A phenylalanine stands out on one helix of the target, an HTH arsR-type domain-containing protein. It belongs to a largely helical site rich in leucine and methionine, interspersed with lysine and arginine. The binder is a 69-residue miniprotein that meets this site with two helices.

Target sequence: MIMKTEMIDELEQIFKLLGNRTRLKIITLLREHTYNVKELVAALEMEQSAVSHQLKLLREAQLVQTTKRGRTVYYYLADSHILILLDNALIHMDHVRRHEECHD

Starting binder: SPSLSAASIYSPLEDPFEDFVDAFFEVLREEGEDVEARERPLRRYFRRQFERIVARVVAYLRRSERSDA

Here is the predicted structure of the unmutated complex.
Amino acid sequence: MIMKTEMIDELEQIFKLLGNRTRLKIITLLREHTYNVKELVAALEMEQSAVSHQLKLLREAQLVQTTKRGRTVYYYLADSHILILLDNALIHMDHVRRHEECHD
Amino acid sequence: SPSLSAASIYSPLEDPFEDFVDAFFEVLREEGEDVEARERPLRRYFRRQFERIVARVVAYLRRSERSDA
């Protein structure tokens, strides 16, 4: 069952990528704006090669995408149901703050 | 064994998903959020979403198996 194994492996890879503080911080920044590498380097206070490596991993997993504006490559979040899960967790957290309990 | 079950999909994904959830809370703590008050309901939310993801994968793979016959 090659297709079954590949799908499970891809999901496992995505969760492993999201289980990293640096990669989650990159995703959090990209939720608000598109960024080029230099802007991410400044925001994360990391070496450019390290940031570029993290972006490569995220792009290969299709969690981030790129667009070119002039000579500069900008990164933005892909339209991914996993990333929507993160957004909804943050929204759910705000509801808990304002209510006794949030029920679904 | 070629049989698809929720357990066979759940088992390899559970630890990576828990690591993701733990990292999410670490980022929230670093940003100064009050994680303690929200952790229990958010973990319950994440658990529900994980089980929905597993159910969708099971349904998709079972549909693909019928097509491959």
């Amino acid at each position: 069952m090659i297709m079954k194994t590949e799908m499970i492996d891809e999901l496992e890879q995505i969760f492993k990528l999201l289980g990293n503080r640096t990669r989650l911080k990159i995703i959090t920044l990209l939720r608000e704006h598109t960024y080029n590498v230099k802007e991410l380097v400044a925001a994360l206070e990391m070496e450019q090669s390290a940031v570029s490596h993290q972006l490569k991993l995220l792009r290969e997993a299709q969690l981030v995408q790129t667009t070119k504006r002039g000579r500069t490559v900008y990164y933005y979040l892909a339209d991914s149901h996993i990333l929507i899960l993160l957004d909804n967790a943050l929204i759910h957290m705000d509801h808990v703050r304002r209510h006794e309990e949030c029920h679904d | 064994s070629p049989s698809l079950s929720a357990a066979s999909i759940y088992s390899p994904l559970e630890d990576p998903f828990e690591d993701f959830v733990d990292a999410f809370f670490e980022v929230l703590r670093e940003e100064g959020e009050d994680v303690e008050a929200r952790e229990r309901p958010l973990r319950r939310y994440f658990r529900r979403q994980f089980e929905r993801i597993v159910a969708r994968v099971v349904a998709y793979l079972r549909r693909s198996e019928r097509s491959d016959a």

That phenylalanine is target F15, and binder F17 and F50 initially rest against it. Each step mutates the working design, the best binder so far, and is judged against it. Every gain, loss or lack of change described here is estimated by computation rather than measured, as is every structure.

What happens with Y45->D/R48->E, which puts two acids on the binder's second helix?

Result: Predicted binding is reduced, and the starting design stays. Binder Y45 lies against target N88 and A89, while binder R48 has no steady partner. The variant cannot be placed reliably. Losing the ring is a plausible cause, though the shift in charge may also matter.

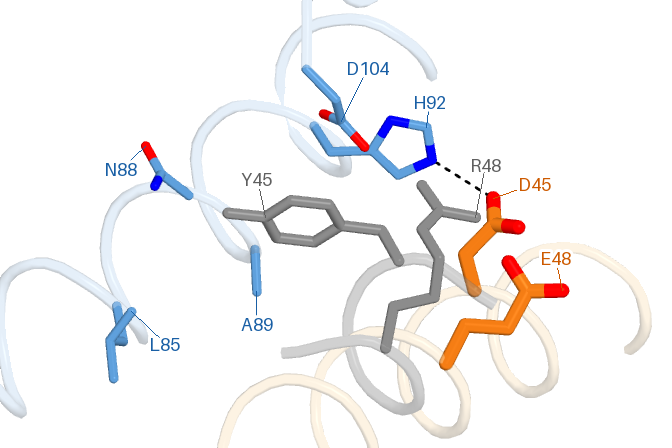
Y45->D/R48->E near target N88, A89 and H92, with old side chains gray, new ones orange and target residues blue. Here and below, any dashes link polar atoms that lie close in one sampled model; some don't hold up in repeat predictions, and the text doesn't count them.

How does the binder fare with I9->Q/F50->M?

Result: It ranks lower, and neither mutation is kept. Binder I9 originally touches target I8, and binder F50 meets target F15. A polar amide and a flexible thioether may serve these nonpolar partners less well, but the variant's position is too uncertain to tell.

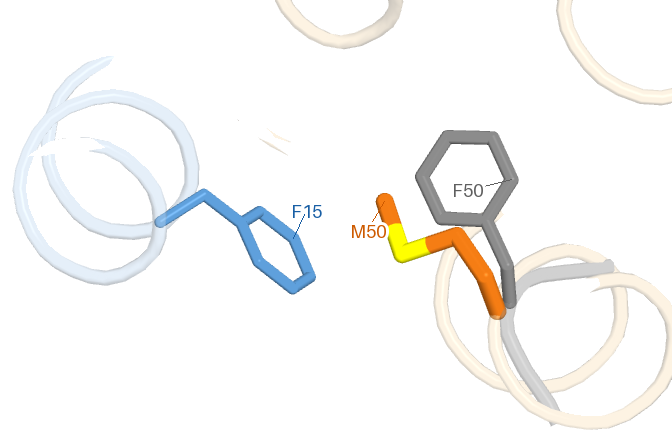
F50->M beside target F15.

What about S3->E/F17->I?

Result: The pair is predicted to be very damaging and is dropped. Binder S3 only grazes target K4, whereas binder F17 leans on target F15. With no dependable model of the new complex, we can only suspect that branched isoleucine is a poor substitute for the ring.

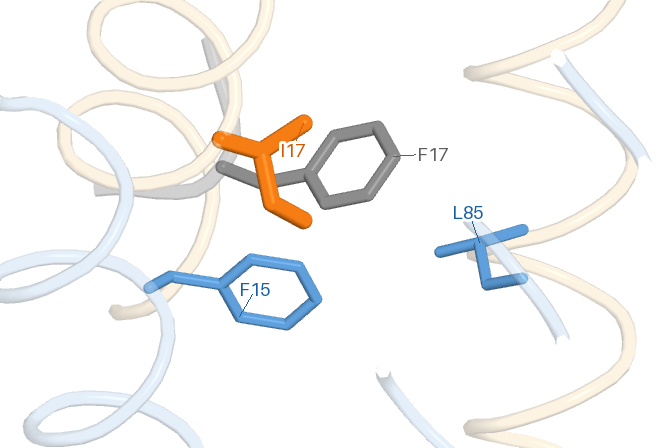
F17->I with target F15 and L85.

Where does F24->T/E30->F, on the first helix, leave the design?

Result: It ranks far lower and is set aside. Binder F24 sits among target L86, A89 and L90, and binder E30 forms salt bridges with target R21 and K25. The variant, which finds no convincing placement, gives up both nonpolar bulk and a complementary charge. Either loss could be responsible.

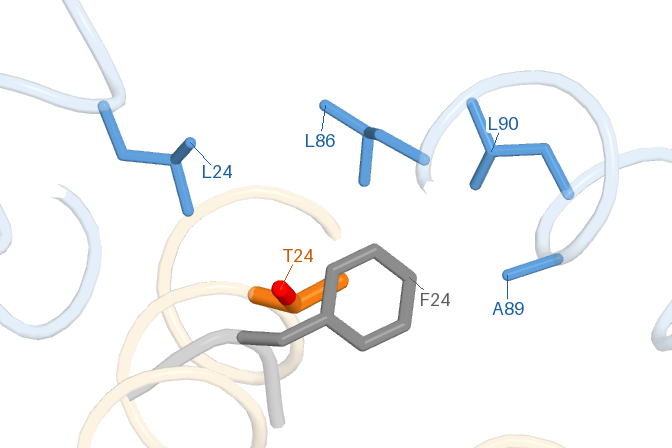
F24->T among target L24, L86, A89 and L90.

What would you expect from F17->Y/A23->T?

Result: Predicted binding is improved, and this becomes the working design. Binder Y17 keeps a ring against target F15. Where binder A23 meets only target G19, threonine also reaches target N20, R21 and L24, although binder E26 loses touch with target R21. The broader fit of threonine may explain the gain, but neither mutation is tested alone.

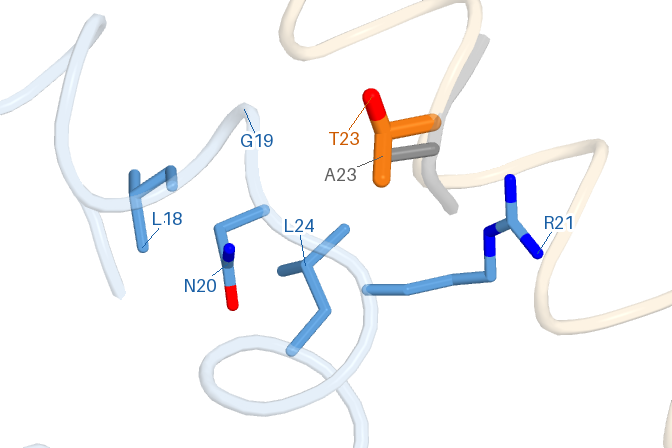
A23->T beside target G19, N20, R21 and L24.

What follows from F20->G/E30->K?

Result: Predicted binding is sharply reduced, so the working design stands. Binder F20 nestles among target L18, L24, L85 and L86, and glycine has no side chain to offer them. Lysine at binder position 30 puts a positive charge where glutamate pairs with target R21 and K25. A cavity and repulsion are both plausible, though the new arrangement is uncertain.

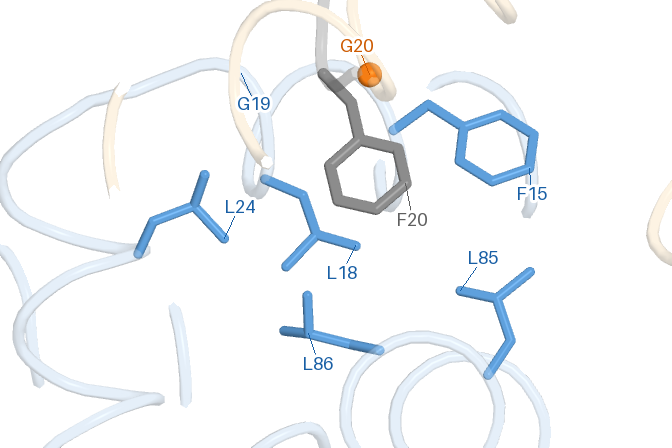
F20->G, with the variant laid onto the earlier design's pose, among target L18, L24, L85 and L86.

How does T23->D/L42->F compare?

Result: It ranks far lower and is discarded. Binder T23 fits against target G19, N20, R21 and L24, and binder L42 against target H92 and M93. Aspartate may be costly to bury even near an arginine, and phenylalanine may crowd its neighbours. No trustworthy structure is available to settle the matter.

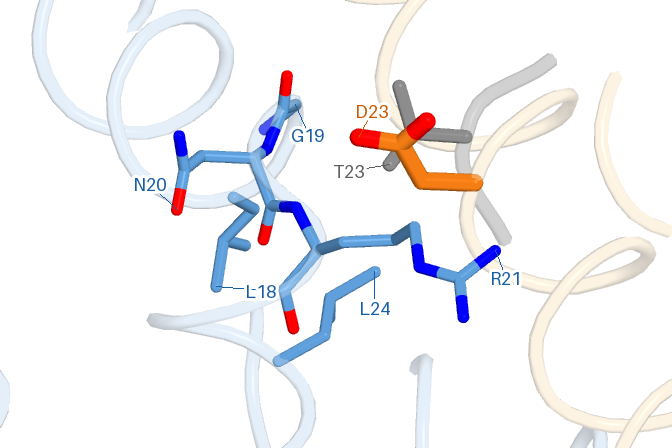
T23->D near target G19, N20, R21 and L24.

And if isoleucine enters twice, as E33->I/F46->I?

Result: This is predicted to be severely damaging, and neither is retained. Binder E33, in a loop, makes a salt bridge with target R97, while binder F46 covers target L85 and A89. Isoleucine supplies neither the charge nor the broad ring, which may be why the variant has no well-defined position on the target.

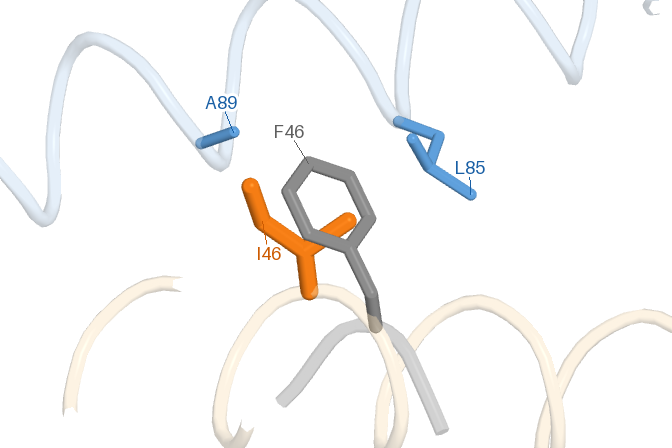
F46->I beside target L85 and A89.

What does P16->A/F20->M do?

Result: The variant ranks higher and becomes the working design. Binder P16 rests on target F15 and K16, whereas alanine only brushes them and target E12. Binder M20 keeps target L18 and L86, gives up target L24 and L85, and picks up target F15. Binder Y10 and F46 also gain target I8 and L86, respectively. Flexible methionine may let the interface settle, or removing proline may steady the helix.

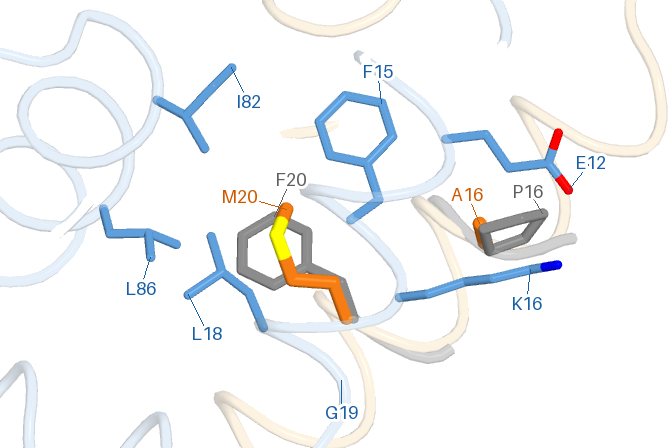
P16->A/F20->M with target E12, F15, K16, L18 and L86.

How would you rank V27->K/E30->D?

Result: Predicted binding is greatly reduced, and the pair is rejected. Binder V27 touches target R21, L24 and K25, but lysine loses the arginine. Binder D30 still bridges to target R21, though no longer to K25, and binder Y10 leaves target I8. A positive side chain beside two positive target residues is a likely liability, and the shorter acid may contribute.

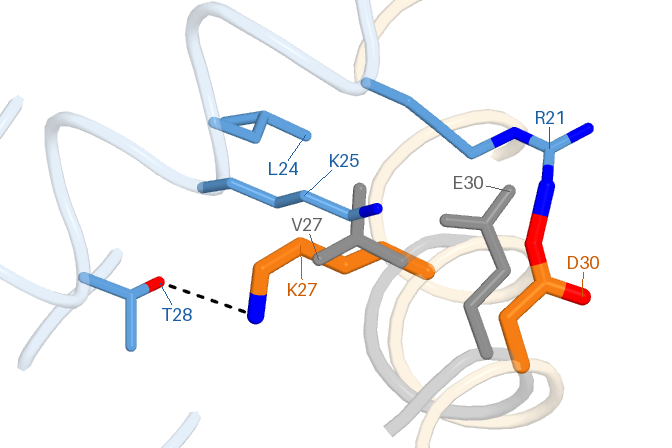
V27->K/E30->D facing target R21, L24 and K25.

What comes of P41->S/S64->Y on the second helix?

Result: Predicted binding is essentially unchanged, and the working design stays. Binder P41 has no regular partner, while serine hydrogen-bonds to target H92. Binder S64 skims target K4, while tyrosine lies against target M3 and K4. Binder F24 and E33 also gain target L24 and M93, respectively. The contacts do not explain why these additions bring no benefit.

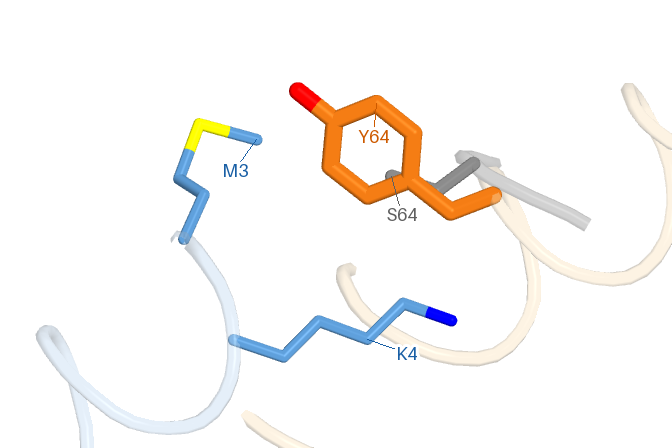
S64->Y beside target M3 and K4.

What if phenylalanine returns, in M20->F/R38->V?

Result: The pair is predicted to be tolerated, ranking about level, and is not adopted. Binder F20 adds target L24 and L85 to methionine's partners, and binder V38 meets target M93, V96 and R97 just as arginine does. Elsewhere, contacts form with target F15 and V96, while binder F24 loses target A89 and binder F46 loses target L86. These shifts may offset one another.

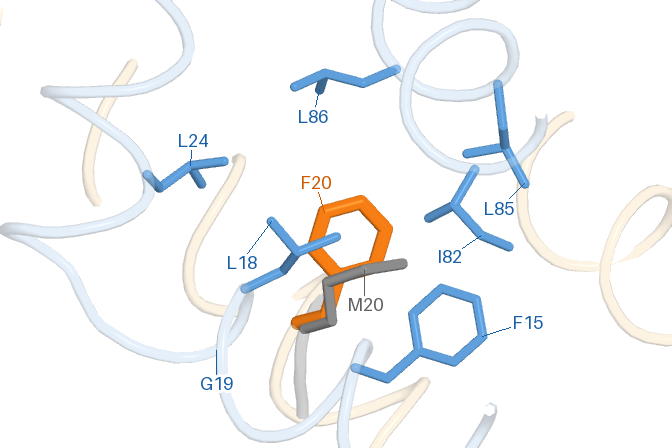
M20->F among target F15, L18, L24, L85 and L86.

How does I9->V/R38->V turn out?

Result: It is predicted to be advantageous, and both mutations join the working design. Binder I9 has no steady contact by now, and valine just reaches target I8. Binder V38 keeps target M93 and V96 but leaves R97. Binder S3 gains a backbone hydrogen bond to target K4, binder L4 settles against that lysine, and binder P12 replaces Y10 against target I8. Removing a positive charge near target R97 may help, but the same mutation brings no net gain in the previous step, so it cannot take sole credit.

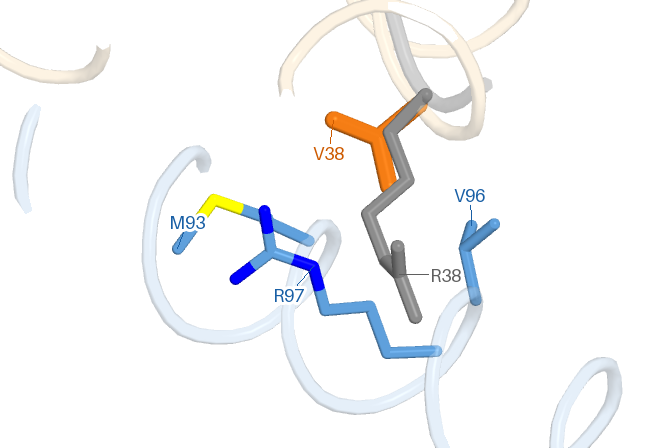
R38->V near target M93, V96 and R97.

What is the effect of F24->L/F50->Q?

Result: The variant ranks lower and is not kept. Leucine at binder position 24 touches target L24 instead of target L86, A89 and L90. Binder Q50 loses the ring's faint contact with target F15, and the new contacts of binder S3, L4 and P12 disappear. Together with the earlier threonine variant, this suggests that position 24 needs a large ring, though both tests include a second mutation.

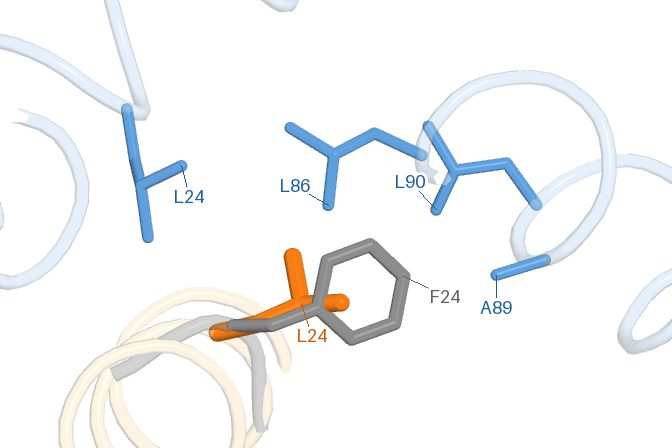
F24->L with target L24, L86, A89 and L90.

Where would you place S8->E/E30->D?

Result: It ranks about the same, leaving the working design in place. Binder D30 holds the salt bridges to target R21 and K25, and binder position 8 stays at the fringe, near target I8. Target K4 trades its hydrogen bond with binder S3 for a salt bridge with binder E65. Since aspartate is tolerated here, V27->K looks the likelier cause of the earlier large drop.

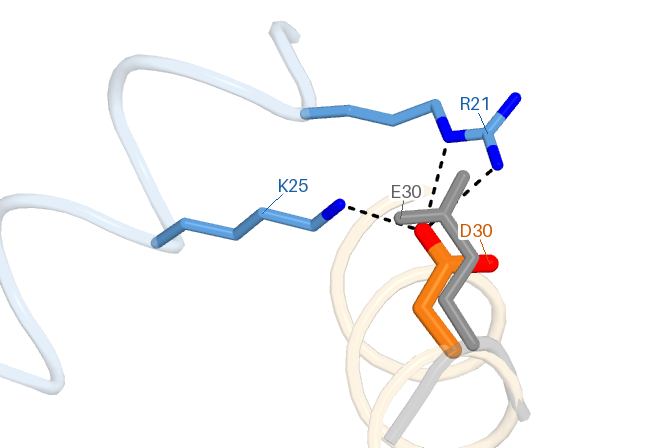
E30->D facing target R21 and K25.

What happens with L4->P/Y45->F?

Result: Predicted binding is reduced, and both are left behind. Binder F45 stays against target N88 and A89 and adds H92, but lacks the hydroxyl that bonds to the backbone of target L85. Binder P4 loses leucine's contact with target K4, while binder S3 and P12 lose their links to target K4 and I8. Either the missing hydroxyl or the disturbed N-terminal stretch could account for the decline.

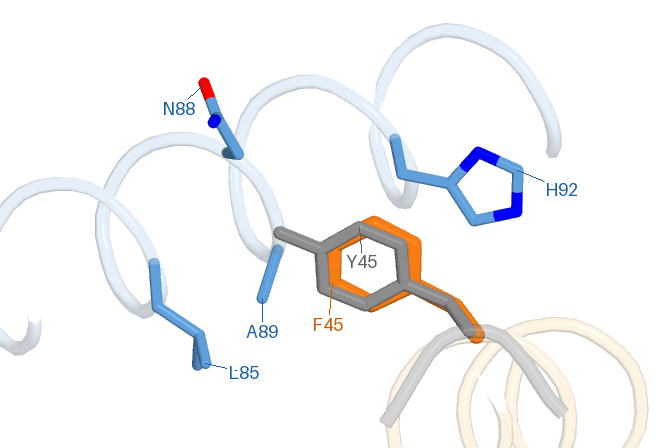
Y45->F beside target L85, N88, A89 and H92.

How does the design respond to Y60->N/S64->M?

Result: Predicted binding is about unchanged, and the pair is not carried forward. Binder N60 touches target M7 as tyrosine does. Binder position 64 exchanges a glancing contact with target M3 for similarly light ones with target K4 and M7. Binder S3 and L4 let go of target K4 at no apparent cost, suggesting that this edge is forgiving.

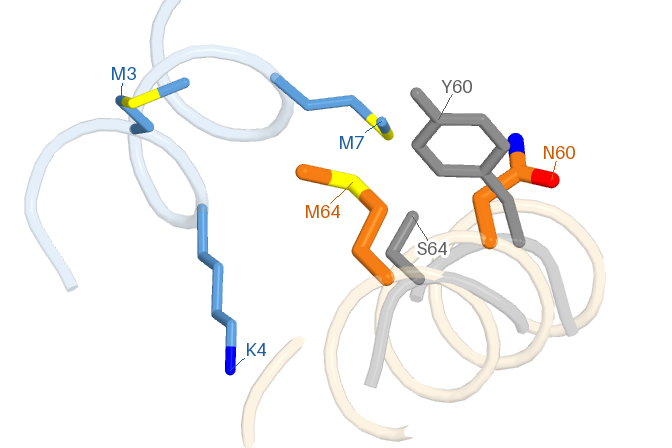
Y60->N/S64->M near target M3, K4 and M7.

The best design overall carries I9->V/P16->A/F17->Y/F20->M/A23->T/R38->V. It ranks far higher than the start, and its interface is predicted with confidence.

Final binder: SPSLSAASVYSPLEDAYEDMVDTFFEVLREEGEDVEAVERPLRRYFRRQFERIVARVVAYLRRSERSDA

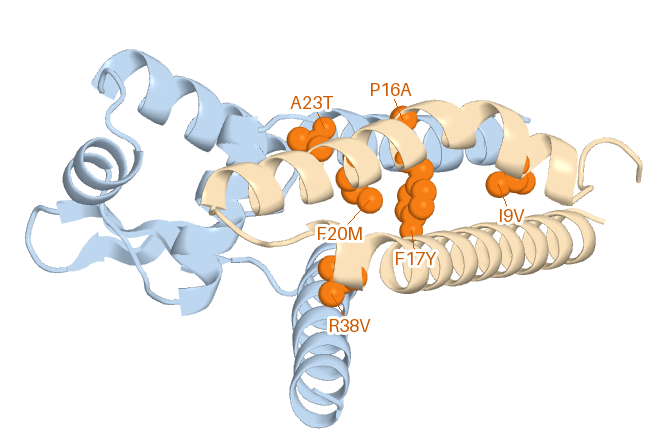
The whole final complex, with the target pale blue, the binder pale orange and side chains that differ from the start as orange spheres.

What, then, does this target want? Because the mutations come in pairs, the preferences of single positions remain inferences. The predictions favor a largely nonpolar core: an aromatic ring at binder position 17 against target F15, methionine or phenylalanine at 20 among the target's leucines, and phenylalanines at 24 and 46 against target L86 and A89. Around it, they favor binder T23 beside target G19, binder V27 against target L24, binder L42 against target H92 and M93, and binder Y45 bonded to the backbone of target L85. Binder V9, A16 and V38 belong to favorable pairs. For the basic residues, they favor an acid at binder position 30 facing target R21 and K25, and possibly another at 33 facing target R97.

The predictions disfavor replacing the core rings with small or branched side chains, putting aspartate at binder position 23, and bringing lysine up to target R21 and K25. Extra contacts at the rim offer no assured gain.